Scientist: The target is the CRISPR-associated endoribonuclease Cas2: MYVIVVYDVNVDRVNRIKKFLRRYLTWIQNSVFEGEITPADLEEVKMGIREIIDEDEDMVVIYRLPSSKSLNREIMGVDKSGSEEII

The starting minibinder is: DKEIRALRYPFNKLANELEAEGKVSKATANEMRALVAGITSDAEAEEEAVLGFVEILRELKNQ

Predicted structure:
Amino acid sequence: MYVIVVYDVNVDRVNRIKKFLRRYLTWIQNSVFEGEITPADLEEVKMGIREIIDEDEDMVVIYRLPSSKSLNREIMGVDKSGSEEII
Amino acid sequence: DKEIRALRYPFNKLANELEAEGKVSKATANEMRALVAGITSDAEAEEEAVLGFVEILRELKNQ
Repeated sequence: MYVIVVYDVNVDRVNRIKKFLRRYLTWIQNSVFEGEITPADLEEVKMGIREIIDEDEDMVVIYRLPSSKSLNREIMGVDKSGSEEII
Repeated sequence: DKEIRALRYPFNKLANELEAEGKVSKATANEMRALVAGITSDAEAEEEAVLGFVEILRELKNQ
């Protein structure tokens, strides 16, 4: 399956999550990874993300784009929907 | 919708960071933010927006 991972992770943890994700996916730019991955490897990715992030500060969005199915996504970490980042 | 705003947040933050770092022009950053605005509850619209955003990122990687 094809996945896209986008994250907003504190600078204290960003190098850790980037180094971890590089084992499974291709770094594109800044906080974005992509690539073909197996379901088993995706579960390993999710487990590692949980071990690295601070659930109170960090956010990770995982998009699953199967060639024959609708877009599927998962959000890990804090829900930042009320953030004022958009100005 | 709170979920939709949460999905847009990391993309908008990234577009703003790239512009601030000088990695994209203002025009490209505006295009990226316009793509993010296309992230709605419509699954086809969200897919198109996310893939378009990522395509811009791939082009930056290749420069």

Colleague: Every structure and outcome here reflects a computed prediction of the interface, not a laboratory measurement.

Scientist: The first design is E47Q/L57E, both in binder helix 3. E47 rests against target L71, and L57 against target I28, Q29 and V32. How does it stack up against the start on predicted binding?

Colleague: Far behind, with no reliable placement on the target. A charge beside I28 and V32 is plausibly costly, but the two replacements aren't separated here. The start remains the template, meaning the best design so far, which receives the next replacements.

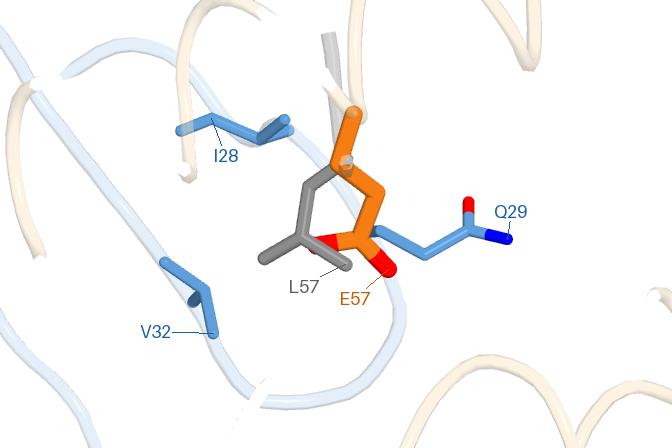
L57E laid onto the earlier pose, with the old side chain gray, the new one orange, and target I28, Q29 and V32 blue. Here and below, any dashes link polar atoms that lie close in one sampled model; only those that persist from model to model count as bonds in the text.

Scientist: Binder K61, late in helix 3, hydrogen-bonds to the backbone of target W27. Would K61Y be expected to hold the target more firmly?

Colleague: No, less firmly. The tyrosine leans on target I28 but loses the hydrogen bond, which seems to be worth more than that packing.

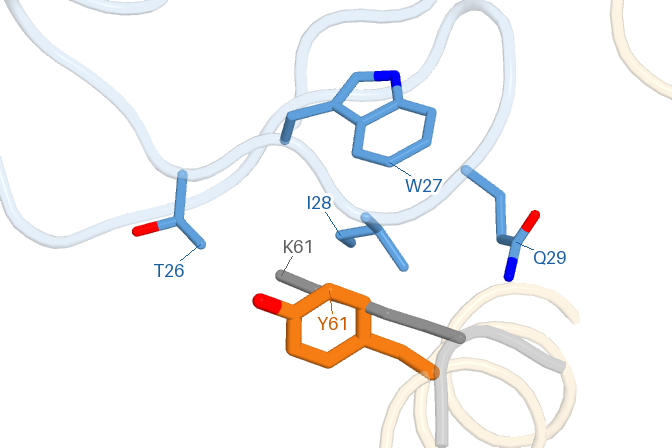
K61Y with target T26, W27, I28 and Q29.

Scientist: In helix 1, binder Y9 contacts target D8, K80 and E85, while P10 contacts target V6 and M59. Where does Y9N/P10Q land in the predictions?

Colleague: On par with the template, which stays. N9 meets target S81, and Q10 keeps the proline's partners while hydrogen-bonding to target D8. Binder E3 loses its salt bridge to target R73, and L7 trades target R73 and I75 for Y63, so gains and losses may cancel.

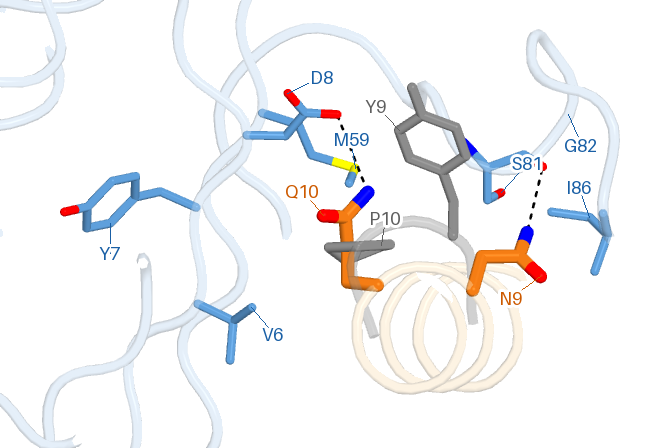
Y9N/P10Q with target V6, D8, M59 and S81 among the residues drawn.

Scientist: Rate A6D/L14S, also in helix 1. Binder A6 only grazes target M59, I75, D79 and S81, and L14 lies against target N30.

Colleague: Very harmful, by prediction: no dependable bound arrangement emerges. Aspartate might repel target D79, and serine removes nonpolar bulk while favoring a helix less. Either could be responsible.

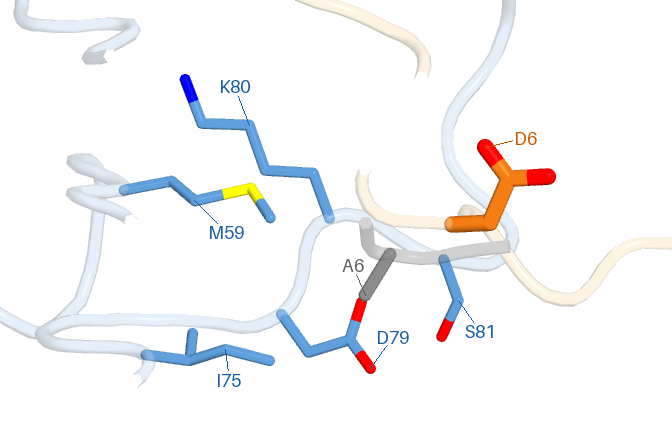
A6D with target M59, I75, D79, K80 and S81.

Scientist: Back to binder L57, against target I28, Q29 and V32. How does L57K alone compare with the template on modelled binding?

Colleague: Far behind, and the binder can't be placed with confidence. Designs with either charge here have now fared badly, which suggests that this largely hydrophobic patch needs a nonpolar partner.

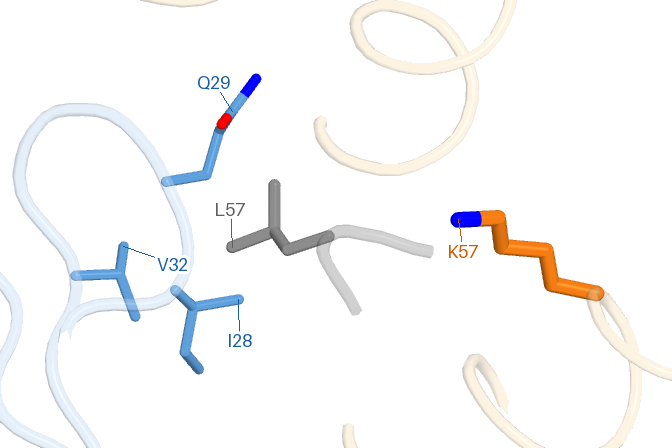
L57K laid onto the earlier pose, beside target I28, Q29 and V32.

Scientist: Next door, binder R58 hydrogen-bonds to target Y2 and forms a salt bridge with target E34. Would R58L tighten the predicted hold?

Colleague: No, it loosens it. Leucine reaches target I28 but can make neither polar interaction, and the new packing apparently doesn't repay that loss.

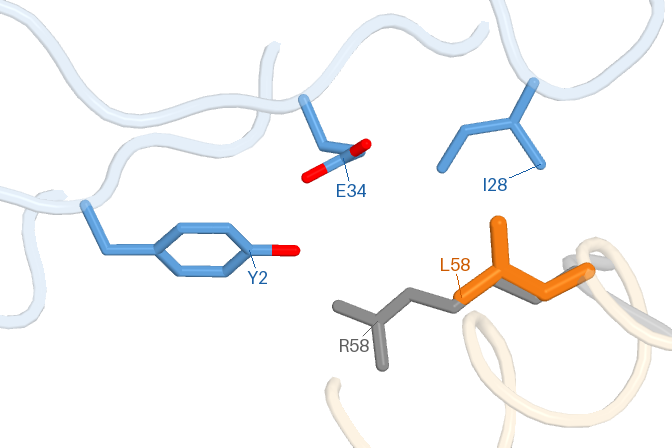
R58L with target Y2, I28 and E34.

Scientist: Binder L18, in helix 1, just brushes target Q29 and N30. Where does L18Y land relative to the template?

Colleague: Above it in predicted binding, so L18Y is carried forward. The tyrosine lies against both target residues and hydrogen-bonds to Q29 and the N30 backbone. The backbone of binder L57 also gains a bond to Q29. A longer side chain with a hydroxyl tip probably suits this polar edge, which leucine could hardly reach.

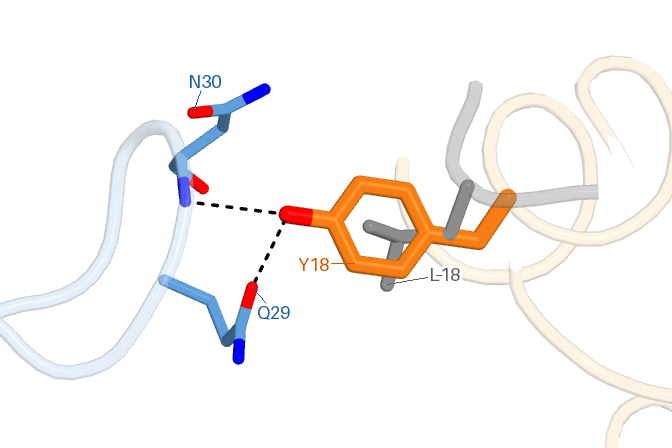
L18Y with target Q29 and N30.

Scientist: Rate Y18N/E47A. Binder Y18 has those contacts, and in this template E47 sits against target L65 and P66 and hydrogen-bonds to target S67.

Colleague: Most likely harmful, going by the prediction. N18 keeps a bond to target Q29 but loses the ring's packing and the bond to N30. A47 touches target P66, and its backbone bonds to target Y63, while binder F11 loses contact with Y63. The smaller residue at 18 may be the cost, though it isn't isolated.

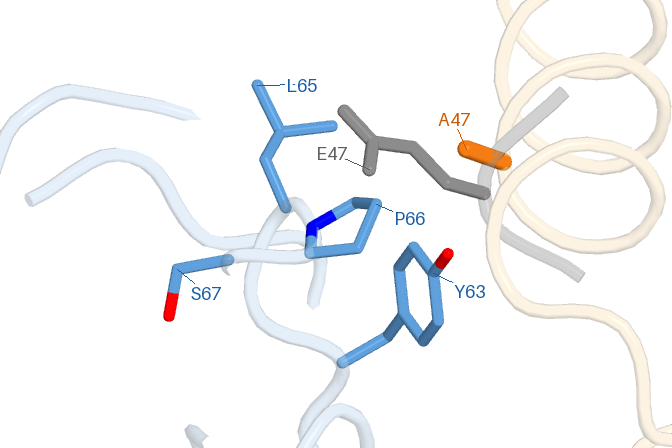
E47A with target Y63, L65, P66 and S67.

Scientist: Binder A6 now rests on target D79, and Y18 still engages target Q29 and N30. How does A6S/Y18H stack up?

Colleague: Behind the template in computed binding. S6 hydrogen-bonds to target D79 and S81, but H18 scarcely reaches target Q29. Both designs that shorten Y18 fall back, consistent with its reach mattering, although each carries a second replacement.

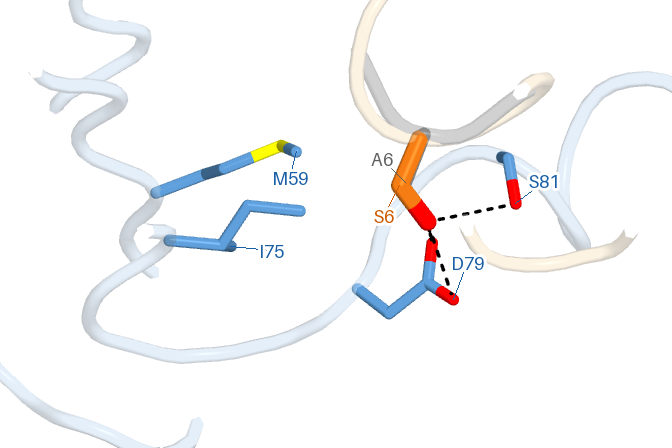
A6S with target M59, I75, D79 and S81.

Scientist: Binder P10 sits on target V6 and M59, and E47 on target L65, P66 and S67. Would P10L/E47A be expected to grip more firmly?

Colleague: Yes, more firmly, and both replacements join L18Y in the template. L10 spreads across target V6, Y7, D8, M59 and V61, while A47 makes a backbone hydrogen bond to target Y63. Leucine plausibly covers this mostly nonpolar strand surface better, and it restores a backbone NH that proline lacks. Still, the credit belongs to the pair.

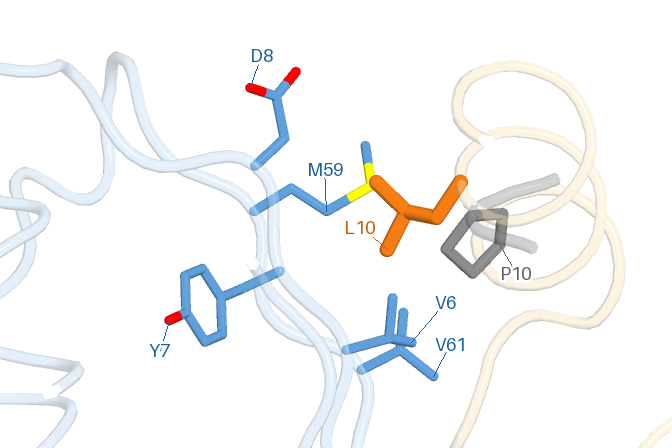
P10L with target V6, Y7, D8, M59 and V61.

Scientist: Binder K23, in a loop, lightly touches target N30, and E44, in helix 3, skims target R73. Where do the predictions put K23R/E44H?

Colleague: On par, so the template is unchanged. R23 hydrogen-bonds to target Q29, and H44 has no lasting target contact. A bond at the rim may add little because water competes for it.

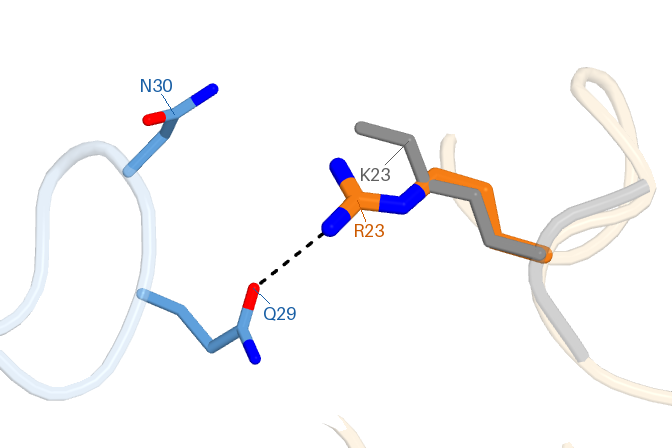
K23R with target Q29 and N30.

Scientist: In this template, binder Y9 lies against target M59. Rate Y9R.

Colleague: Predicted to be very harmful in this template, with no trustworthy pose. Losing the ring's contact with M59 could contribute, but without a pose there are no new contacts to explain so large a drop.

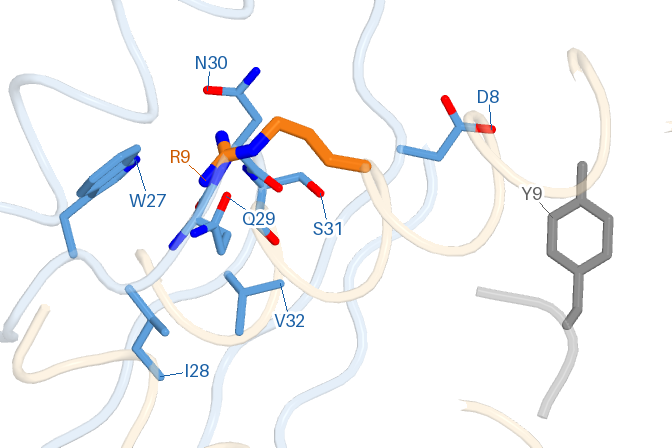
Y9R laid onto the earlier pose, with target D8 and W27 through V32.

Scientist: In helix 1, binder A6 now grazes target M59 and V61, and K13 grazes target D8. How does A6T/K13R compare on predicted binding?

Colleague: Far behind. T6 contacts target M59 and I75 and bonds to D79. R13 forms a salt bridge with target D8 but comes close to the positive target K80. Elsewhere, binder Y18 and L57 lose their hydrogen bonds to target Q29, and R58 loses its bond to target Y2. Repulsion and those distant losses may outweigh the local gains.

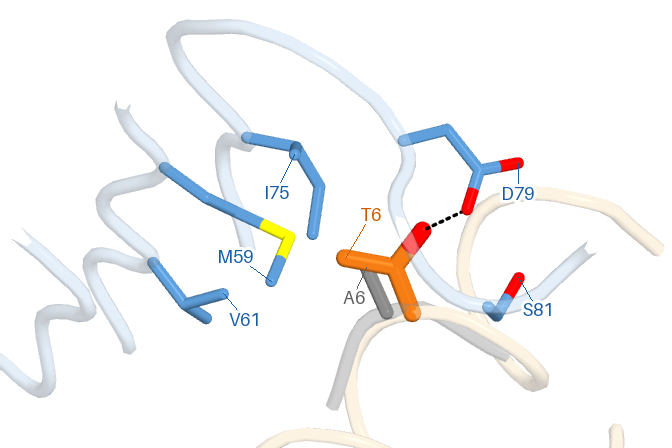
A6T with the old binder laid onto the new pose, near target M59, V61, I75, D79 and S81.

Scientist: In helix 3, binder E48 has no consistent target partner, and L51 touches target L65. Would E48T/L51F give a firmer modelled hold?

Colleague: No, a weaker one. F51 keeps target L65 and adds Y2, while T48 remains without a partner. The contacts don't explain the decline, though threonine is generally less comfortable in a helix.

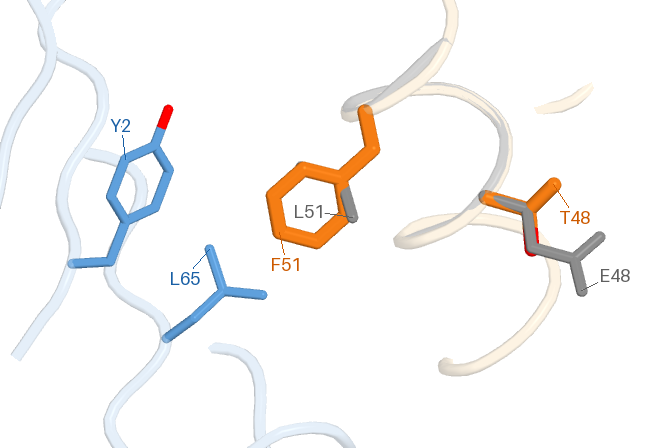
E48T/L51F with the old binder laid onto the new pose, showing target Y2 and L65.

Scientist: Binder A43, early in helix 3, is only in marginal contact with target Y63. Where does A43P land?

Colleague: About level in the predictions, so it isn't adopted. The proline settles against target P66. Proline is often tolerated near the start of a helix, which may be why it costs nothing evident.

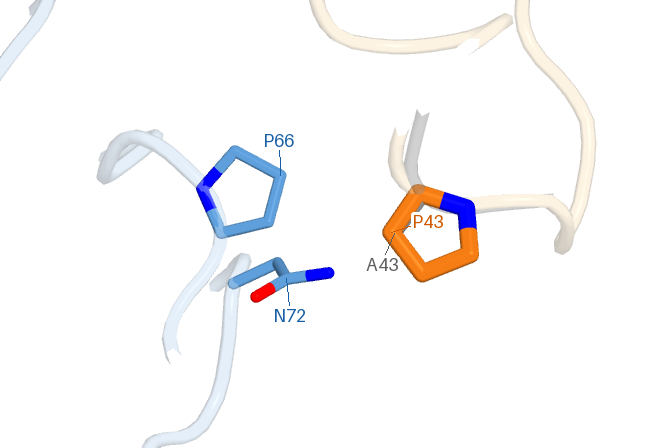
A43P with the old binder laid onto the new pose, near target P66 and N72.

Scientist: Rate E44M, at the binder glutamate that skims target R73.

Colleague: Likely harmful to predicted binding. M44 finds no stable target contact. One might blame a lost attraction to R73, but K23R/E44H also removes that charge and stays level, so the cause is unclear.

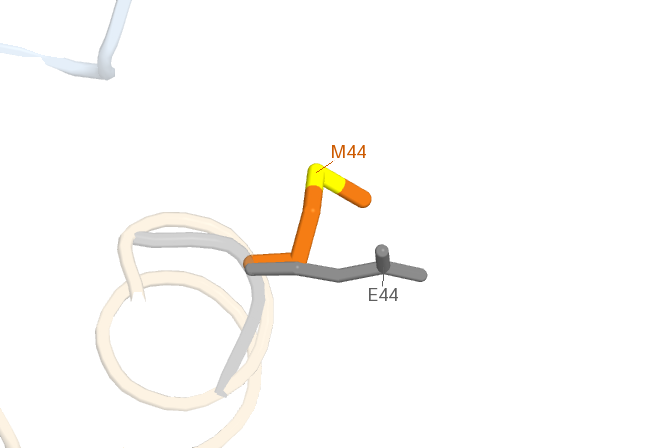
E44M with the old binder laid onto the new pose and no target residue close enough to draw.

Scientist: What about Y9R/A43P, where binder Y9 lies on target M59 and A43 brushes target Y63? How does that stack up against the template?

Colleague: Far ahead in predicted binding, and it becomes the template. The binder shifts on the target, leaving R9 with no steady partner and P43 just grazing target K69 and S70. Binder E3 gains a salt bridge to target R73, A6 meets target M59, and L7 meets target I75. In exchange, L10 loses target V61, and Y18 and L57 lose their bonds to target Q29. Alone, Y9R is very damaging and A43P neutral, so the benefit depends on the combination, perhaps through the shifted pose. Their own contacts don't account for it.

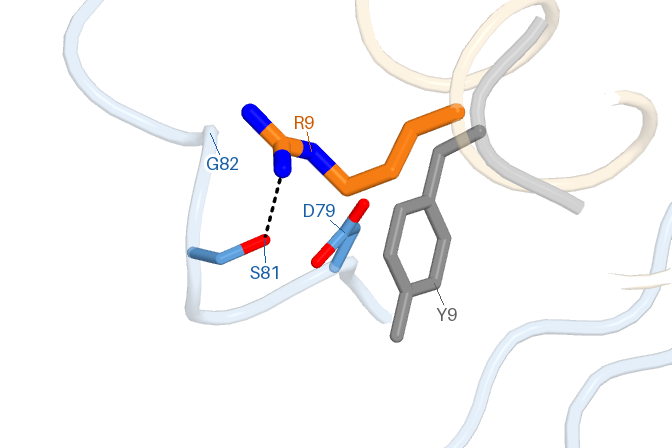
Y9R with the old binder laid onto the new pose, near target D79, S81 and G82.

Scientist: Binder E46, in helix 3, lies against target Y63 and R73, with a hydrogen bond to the first and a salt bridge to the second. Would E46W be expected to hold on more firmly?

Colleague: No, far less firmly, and no convincing bound pose remains. Tryptophan probably fails both by removing the carboxylate that serves those partners and by crowding the site.

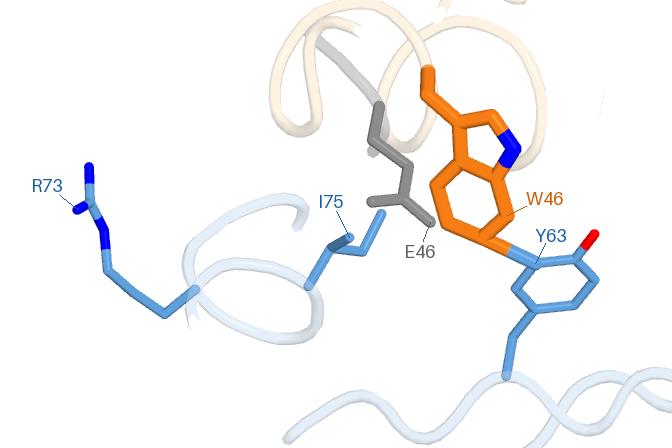
E46W with target Y63, R73 and I75.

Scientist: Which design is best overall?

Colleague: The one carrying Y9R/P10L/L18Y/A43P/E47A. It is predicted to bind far better than the start, with a confidently modelled interface: DKEIRALRRLFNKLANEYEAEGKVSKATANEMRALVAGITSDPEAEAEAVLGFVEILRELKNQ

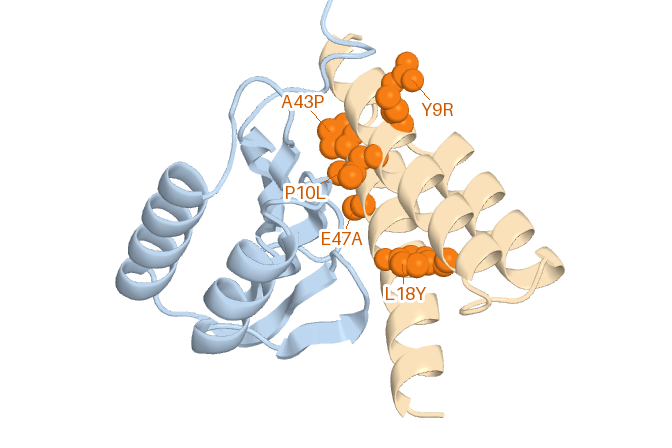
The final complex, with the target pale blue, the binder pale orange, and side chains that differ from the start as orange spheres.

Scientist: So what does this target want from a binder?

Colleague: The predictions favor two helices laying nonpolar side chains across its strands. In helix 1, binder L7 covers target V61, R73 and I75, L10 covers target V6 through D8 and M59, and F11 covers target V6 and Y63. In helix 3, binder A47, V50 and L51 gather around target L71, V54 meets target I4, and L57 meets target Q29 and V32.

Around that core, they favor matched polar partners: binder E3 and E46 for target R73, with E46 also bonding to target Y63, binder K13 for target D8, R58 for target E34, and K61 for the backbone of target W27. At binder position 18, tyrosine does best among the residues tried, reaching target Q29 and the N30 backbone.

They disfavor a charge at binder position 57, and hydrophobic or aromatic replacements for E46, R58 or K61. Extra local contacts are no guarantee, as A6T/K13R and E48T/L51F show. Binder R9 and P43 are favored only together, so a replacement needs judging in the sequence that will carry it.